Engineer: A helical leucine, a natural hydrophobic foothold, marks the site on our target, a DUF1330 domain-containing protein.

The target sequence is: MSSILPNDEALRALASNPDESIVVMLNLLKFRGEEGAQAYGRYMKNVSKILEARGARVVYSGKATELLVGDETWDAIILVEYPSRKVFLEMINSPEYQKAHVDREQGLERTVLYAMSSMGEGERFSK

The starting nanobody, numbered sequentially along its chain, is: QVQLVESGGGLVQAGGSLRLSCTASGYVKSILYAAWYRQAPGKERELVAAIISPGYTSYADSVKGRFTISRDNTKNTVSLQMDSLKPEDTAVYYCNALIVGADTGKTDFFWGQGTQVTVSS

How do they meet?

Analyst: That leucine, target L11, lies against binder Y33 and I52. Binder L32 covers target L89 and E90, while binder L98 and F109 meet target A15. The nanobody's framework residues Y37 and R71 hydrogen-bond to target R12 and N93, respectively. All structures and binding outcomes here are predicted rather than measured.

Engineer: What does S30G in CDR1 do?

Analyst: Predicted binding is essentially unchanged, so the starting design remains the reference, our best so far. Neither serine nor glycine makes a steady target contact.

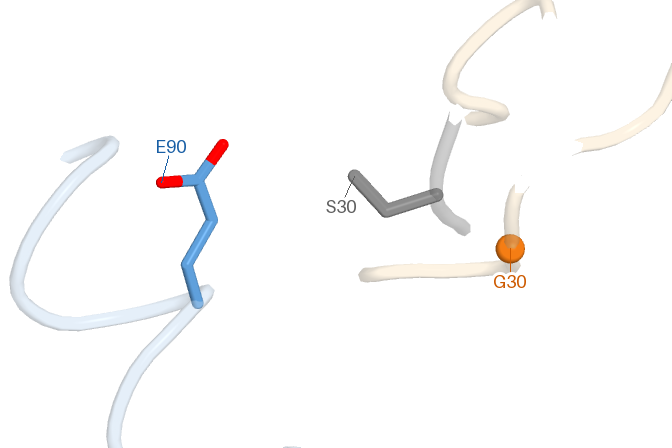
S30G near target E90, with the old side chain gray, the new one orange and target residues blue. In every panel, a dashed line is a polar contact in that particular model; the text follows the consensus of the predictions, so the two can differ.

Engineer: And S53T with G55Y in CDR2?

Analyst: The pair is predicted to stabilize the complex and enters the reference. Binder residue 53 moves from target Q98 to I92 and N93. Where glycine only grazes target H101 and E105, tyrosine lies against Q98 and H101. Binder I52 gains target L89 but loses its backbone hydrogen bond to N93, and binder P54 and Y56 release target Q98 and H101. The added ring may help, but neither substitution is isolated.

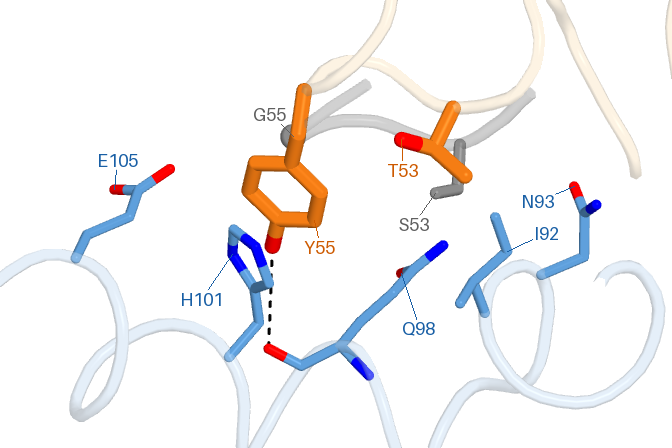
S53T and G55Y with target I92, N93, Q98, H101 and E105.

Engineer: What about Y56L next door?

Analyst: Predicted binding is stronger, and the reference takes it up. The tyrosine now touches target P6 and I92, whereas leucine meets L11, and binder S58 gains a hydrogen bond to the target's D8 backbone. A branched hydrocarbon probably fits well against that leucine.

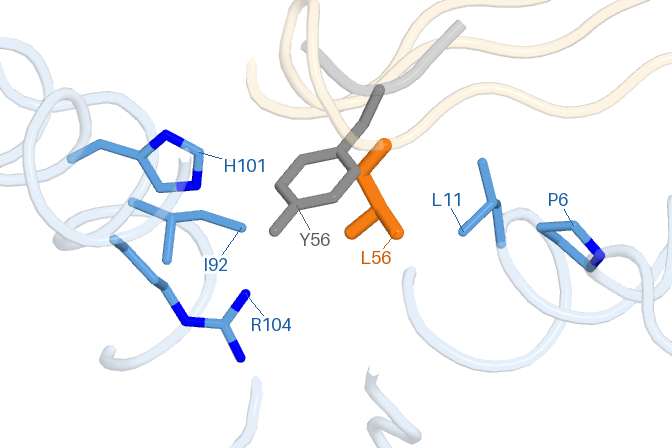
Y56L among target P6, L11, I92 and H101.

Engineer: How does Y59R fare?

Analyst: It is computed to be about neutral and is not kept. Either side chain at this CDR2 position merely brushes target D8, so the new charge finds no salt bridge.

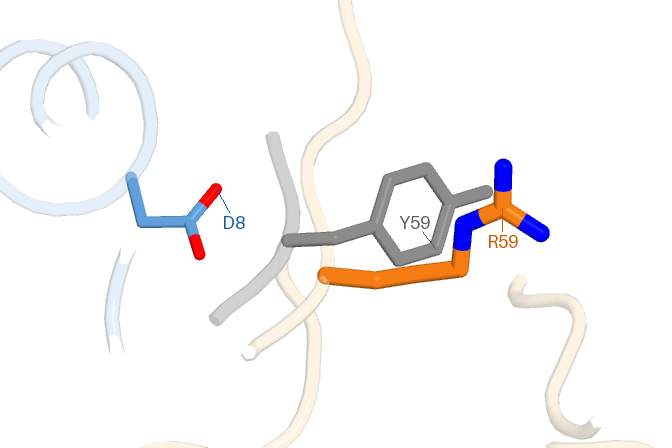
Y59R beside target D8.

Engineer: Suppose a candidate combines Y33W in CDR1 with I51V in CDR2?

Analyst: Predicted binding is far weaker, with no reliable binding geometry. In the reference, binder Y33 rests on target L11, R12 and A15, while binder I51 has no steady target contact. Tryptophan may be too bulky, though valine could also disturb the loop's support.

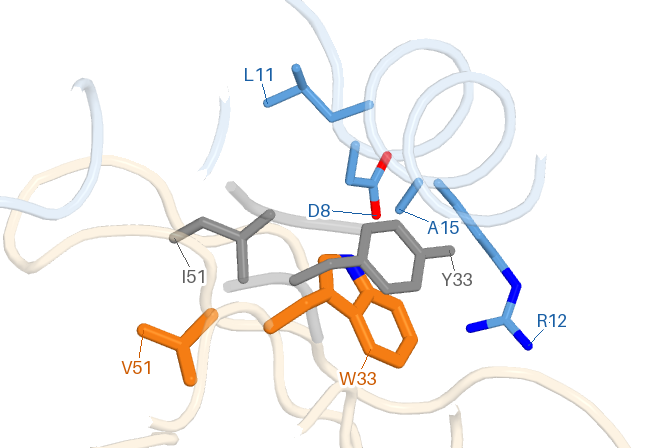
Y33W and I51V with target D8, L11, R12 and A15.

Engineer: What about L98V with V100T in CDR3?

Analyst: They are computed to be highly unfavorable, and the nanobody cannot be placed with confidence. Binder L98 normally touches target A15, while binder V100 skims target E90. Valine at 98 may fall short of the small alanine, but the two effects cannot be separated.

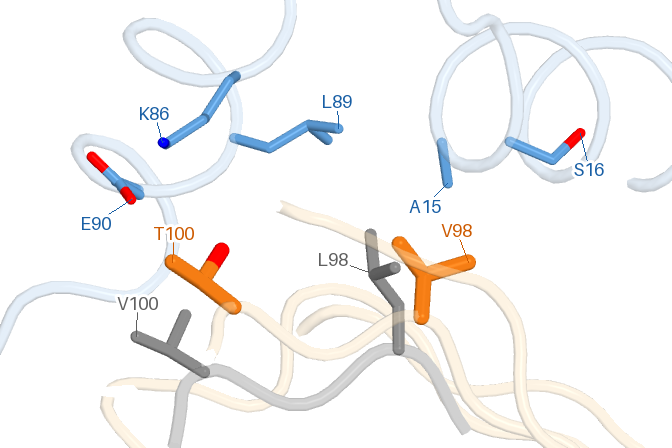
L98V and V100T near target A15, K86, L89 and E90.

Engineer: And I52L in CDR2?

Analyst: It is predicted to destabilize the complex, so isoleucine stays. Leucine keeps target L11 and L89 but loses I92, and binder S58 loses its hydrogen bond to target D8. With size unchanged, branching seems to decide whether one side chain spans all three hydrophobic residues.

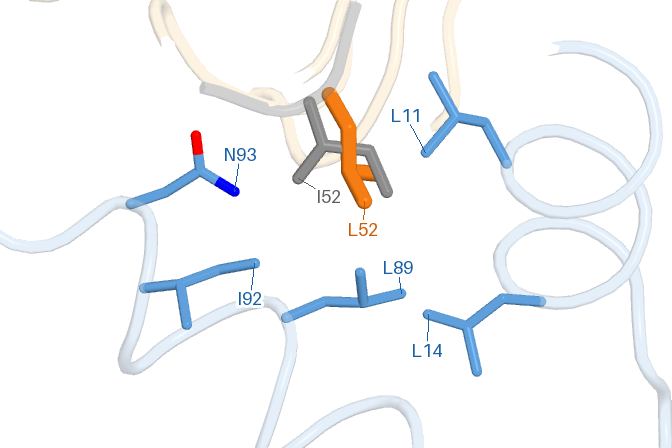
I52L among target L11, L14, L89 and I92.

Engineer: How do L32N and Y33F do together in CDR1?

Analyst: Predicted binding is much weaker. Asparagine retains target L89 and the backbone hydrogen bond to N93 but loses E90. Phenylalanine keeps tyrosine's three partners, while binder T107 loses a hydrogen bond to target K86. A polar amide against target L89 may be costly, as may the missing hydroxyl.

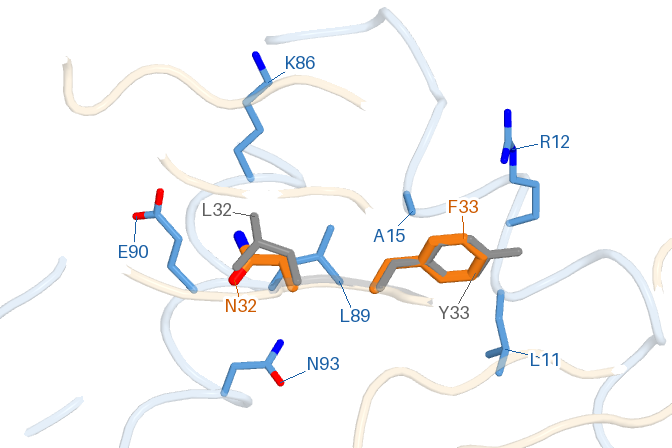
L32N and Y33F with target L11, R12, A15, L89, E90 and N93.

Engineer: What of T107E plus F109Q in CDR3?

Analyst: This candidate is computed to be strongly unfavorable. Glutamate turns the hydrogen bond with target K86 into a salt bridge. However, phenylalanine covers target R12, A15 and S16, whereas glutamine scarcely reaches R12 and S16. Binder S58 also loses its bond to target D8. Lost aromatic packing plausibly outweighs the charge pair.

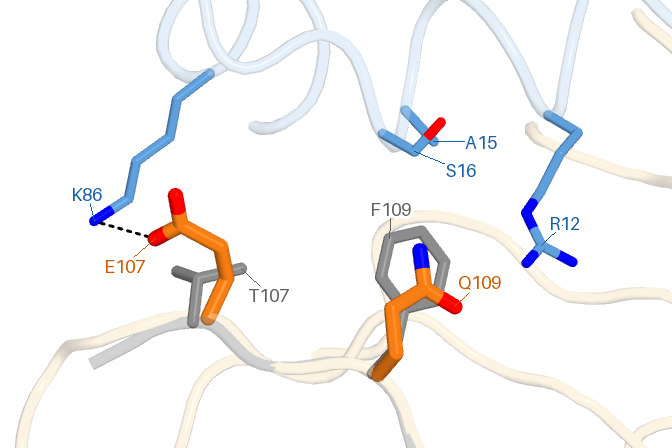
T107E and F109Q with target R12, A15, S16 and K86.

Engineer: And Y55R in CDR2?

Analyst: It is predicted to destabilize the complex greatly. Arginine keeps the reference's contacts with target H101 and E105 and adds a salt bridge to E105, so the contacts do not explain the result. Perhaps a rigid ring suits this surface better.

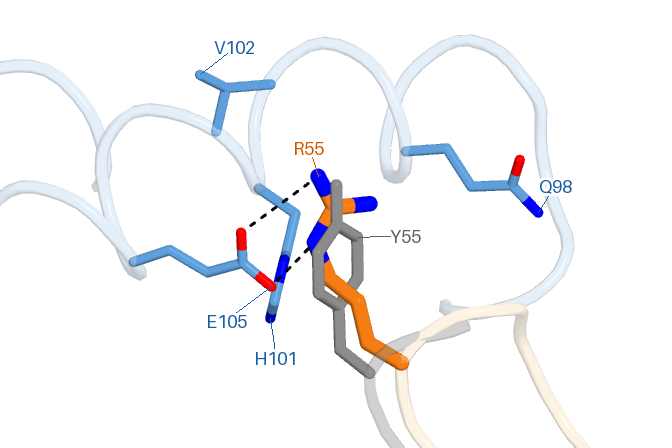
Y55R beside target Q98, H101, V102 and E105.

Engineer: What happens with I52R?

Analyst: Predicted binding is far weaker, and no dependable pose emerges. Isoleucine sits among target L11, L89 and I92, where arginine would presumably bury a long, charged side chain in hydrocarbon.

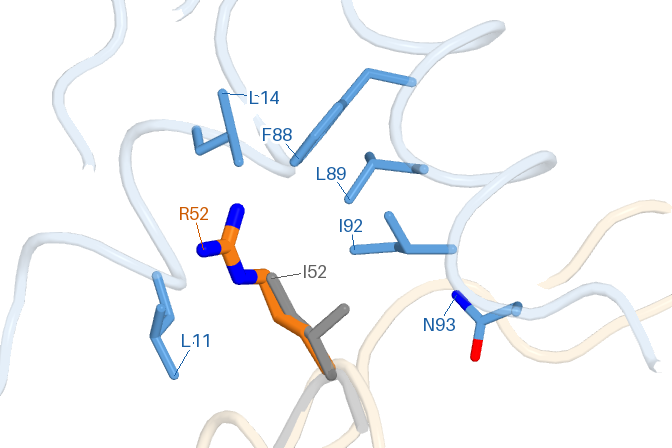
I52R overlaid on the reference pose, near target L11, L89 and I92.

Engineer: How about L56R in CDR2 with L98F in CDR3?

Analyst: The pair is computed to be very unfavorable, leaving the arrangement uncertain. These leucines contact target L11 and A15, respectively. Charge beside the former or crowding at the latter could be responsible.

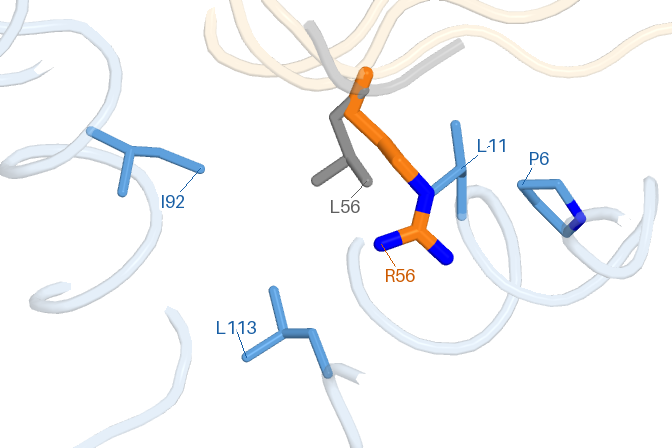
L56R overlaid on the reference pose, near target P6, L11, I92 and L113.

Engineer: What does A50D do in CDR2?

Analyst: It is predicted to stabilize the complex and joins S53T, G55Y and Y56L in the reference. Alanine hardly reaches target L11, but aspartate rests against it and hydrogen-bonds to the R12 backbone. Binder L47 also gains target E9. The carboxylate probably suits this spot because it finds a backbone partner to offset the water it sheds.

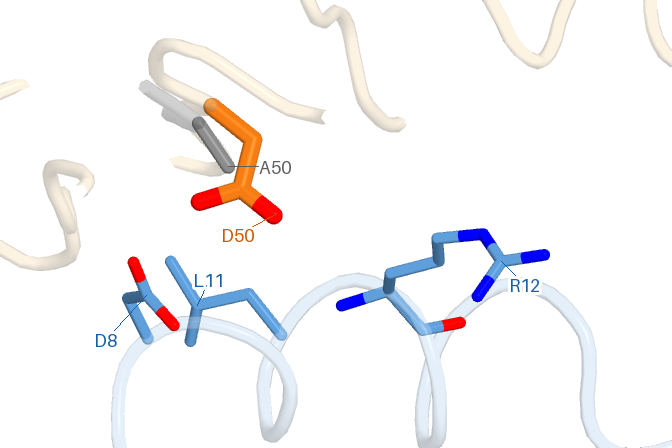
A50D with target D8, L11 and R12.

Engineer: And Y55R together with T107W?

Analyst: Predicted binding is much weaker. Arginine forms a salt bridge with target E105 but loses H101. Tryptophan leans on target K86, whose hydrogen bonds to binder residues 107 and 105 disappear. Binder L98 shifts from target A15 to K86, and binder L56 gains target P6. Since Y55R is already unfavorable alone, tryptophan's share is unclear.

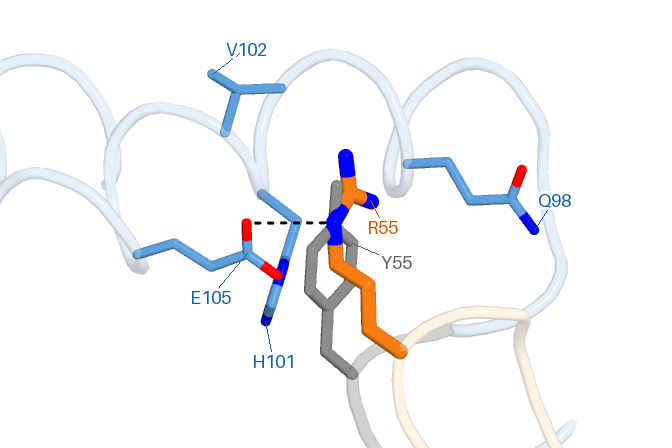
Y55R with target Q98, H101, V102 and E105.

Engineer: How does S58K in CDR2 fare?

Analyst: It is predicted to destabilize the complex severely, with no trustworthy placement. Serine nestles against target D8 and hydrogen-bonds to its backbone. Lysine is probably too long for that close approach, despite the acidic neighbor.

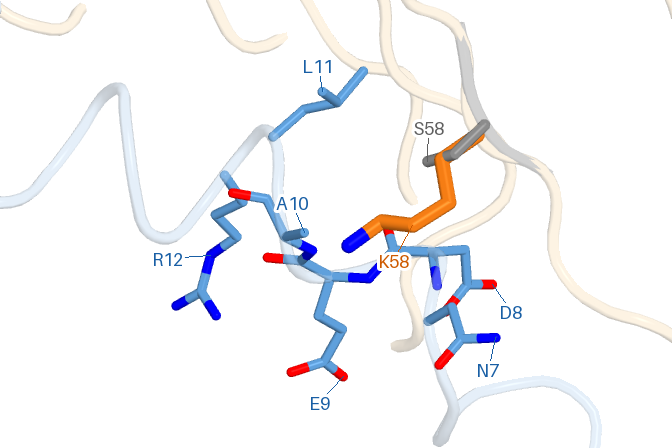
S58K overlaid on the reference pose, near target D8, E9, L11 and R12.

Engineer: What about L56H?

Analyst: The substitution is computed to be highly unfavorable, and the pose is unresolved. Histidine's polar ring is likely a poor replacement for leucine against target L11.

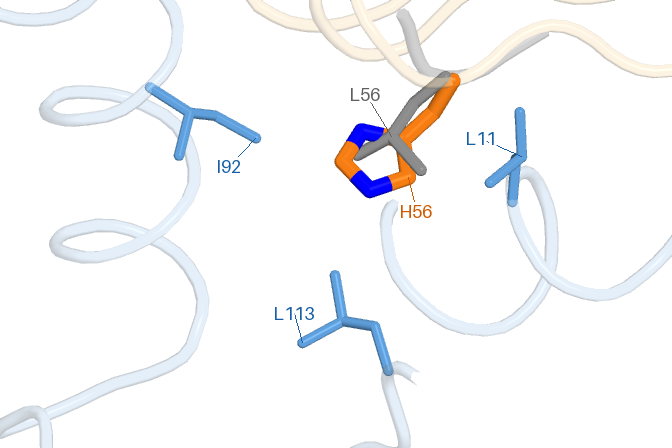
L56H overlaid on the reference pose, near target L11, I92 and L113.

Engineer: And Y33F alone?

Analyst: Predicted binding is far weaker, without a reliable pose. Tyrosine contacts target L11, R12 and A15, and only its hydroxyl is removed. That group appears to matter, although no hydrogen bond to the target explains why. Phenylalanine keeps those contacts in the earlier candidate with L32N, so its effect may depend on its neighbors.

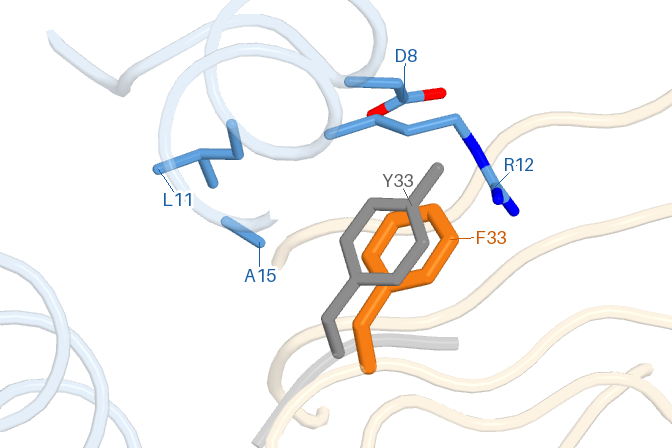
Y33F with target D8, L11, R12 and A15.

Engineer: What does L56T do?

Analyst: It is predicted to destabilize the complex sharply, and the geometry is again uncertain. Threonine is shorter and more polar than leucine and may leave target L11 poorly covered.

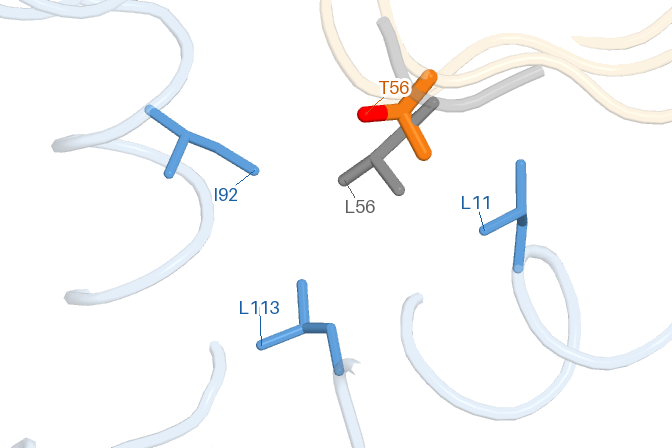
L56T overlaid on the reference pose, near target L11, I92 and L113.

Engineer: Which candidate is best overall?

Analyst: The one carrying A50D, S53T, G55Y and Y56L, with a confidently modelled interface and far stronger predicted binding than the start.

Its sequence is: QVQLVESGGGLVQAGGSLRLSCTASGYVKSILYAAWYRQAPGKERELVADIITPYLTSYADSVKGRFTISRDNTKNTVSLQMDSLKPEDTAVYYCNALIVGADTGKTDFFWGQGTQVTVSS

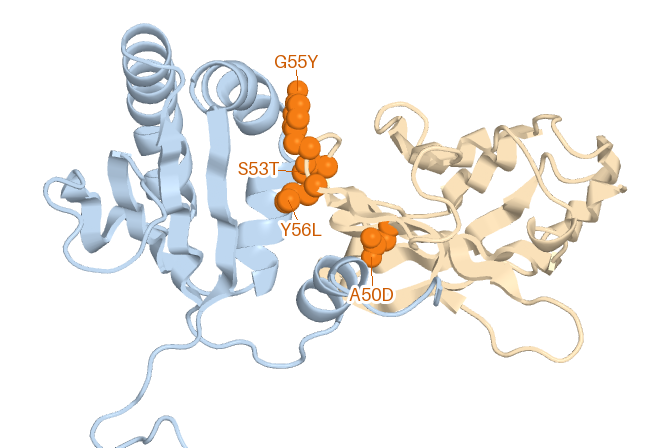
The final complex, with the target pale blue, the binder pale orange and side chains that differ from the start as orange spheres.

Engineer: So what does this target want from a binder?

Analyst: The predictions favor closely fitted hydrophobic cover: binder I52 spanning target L11, L89 and I92, with leucine at binder 56 also meeting target L11. They favor tyrosine at binder 33, over target L11, R12 and A15, and at binder 55, against target H101 and E105. Binder L32, L98 and F109 seem worth keeping, though that evidence comes from paired substitutions.

Among polar groups, they favor short side chains that reach the target backbone, namely binder D50 and S58. Further hydrogen bonds link binder Y37 to target R12, binder L32 and R71 to target N93, and binder G105 and T107 to target K86.

They disfavor long, positive side chains at binder 52, 55 and 58, polar replacements for leucine at 56, and removing the hydroxyl at 33. Fit appears to count for more than charge pairing, since every candidate modelled with a new salt bridge has weaker predicted binding.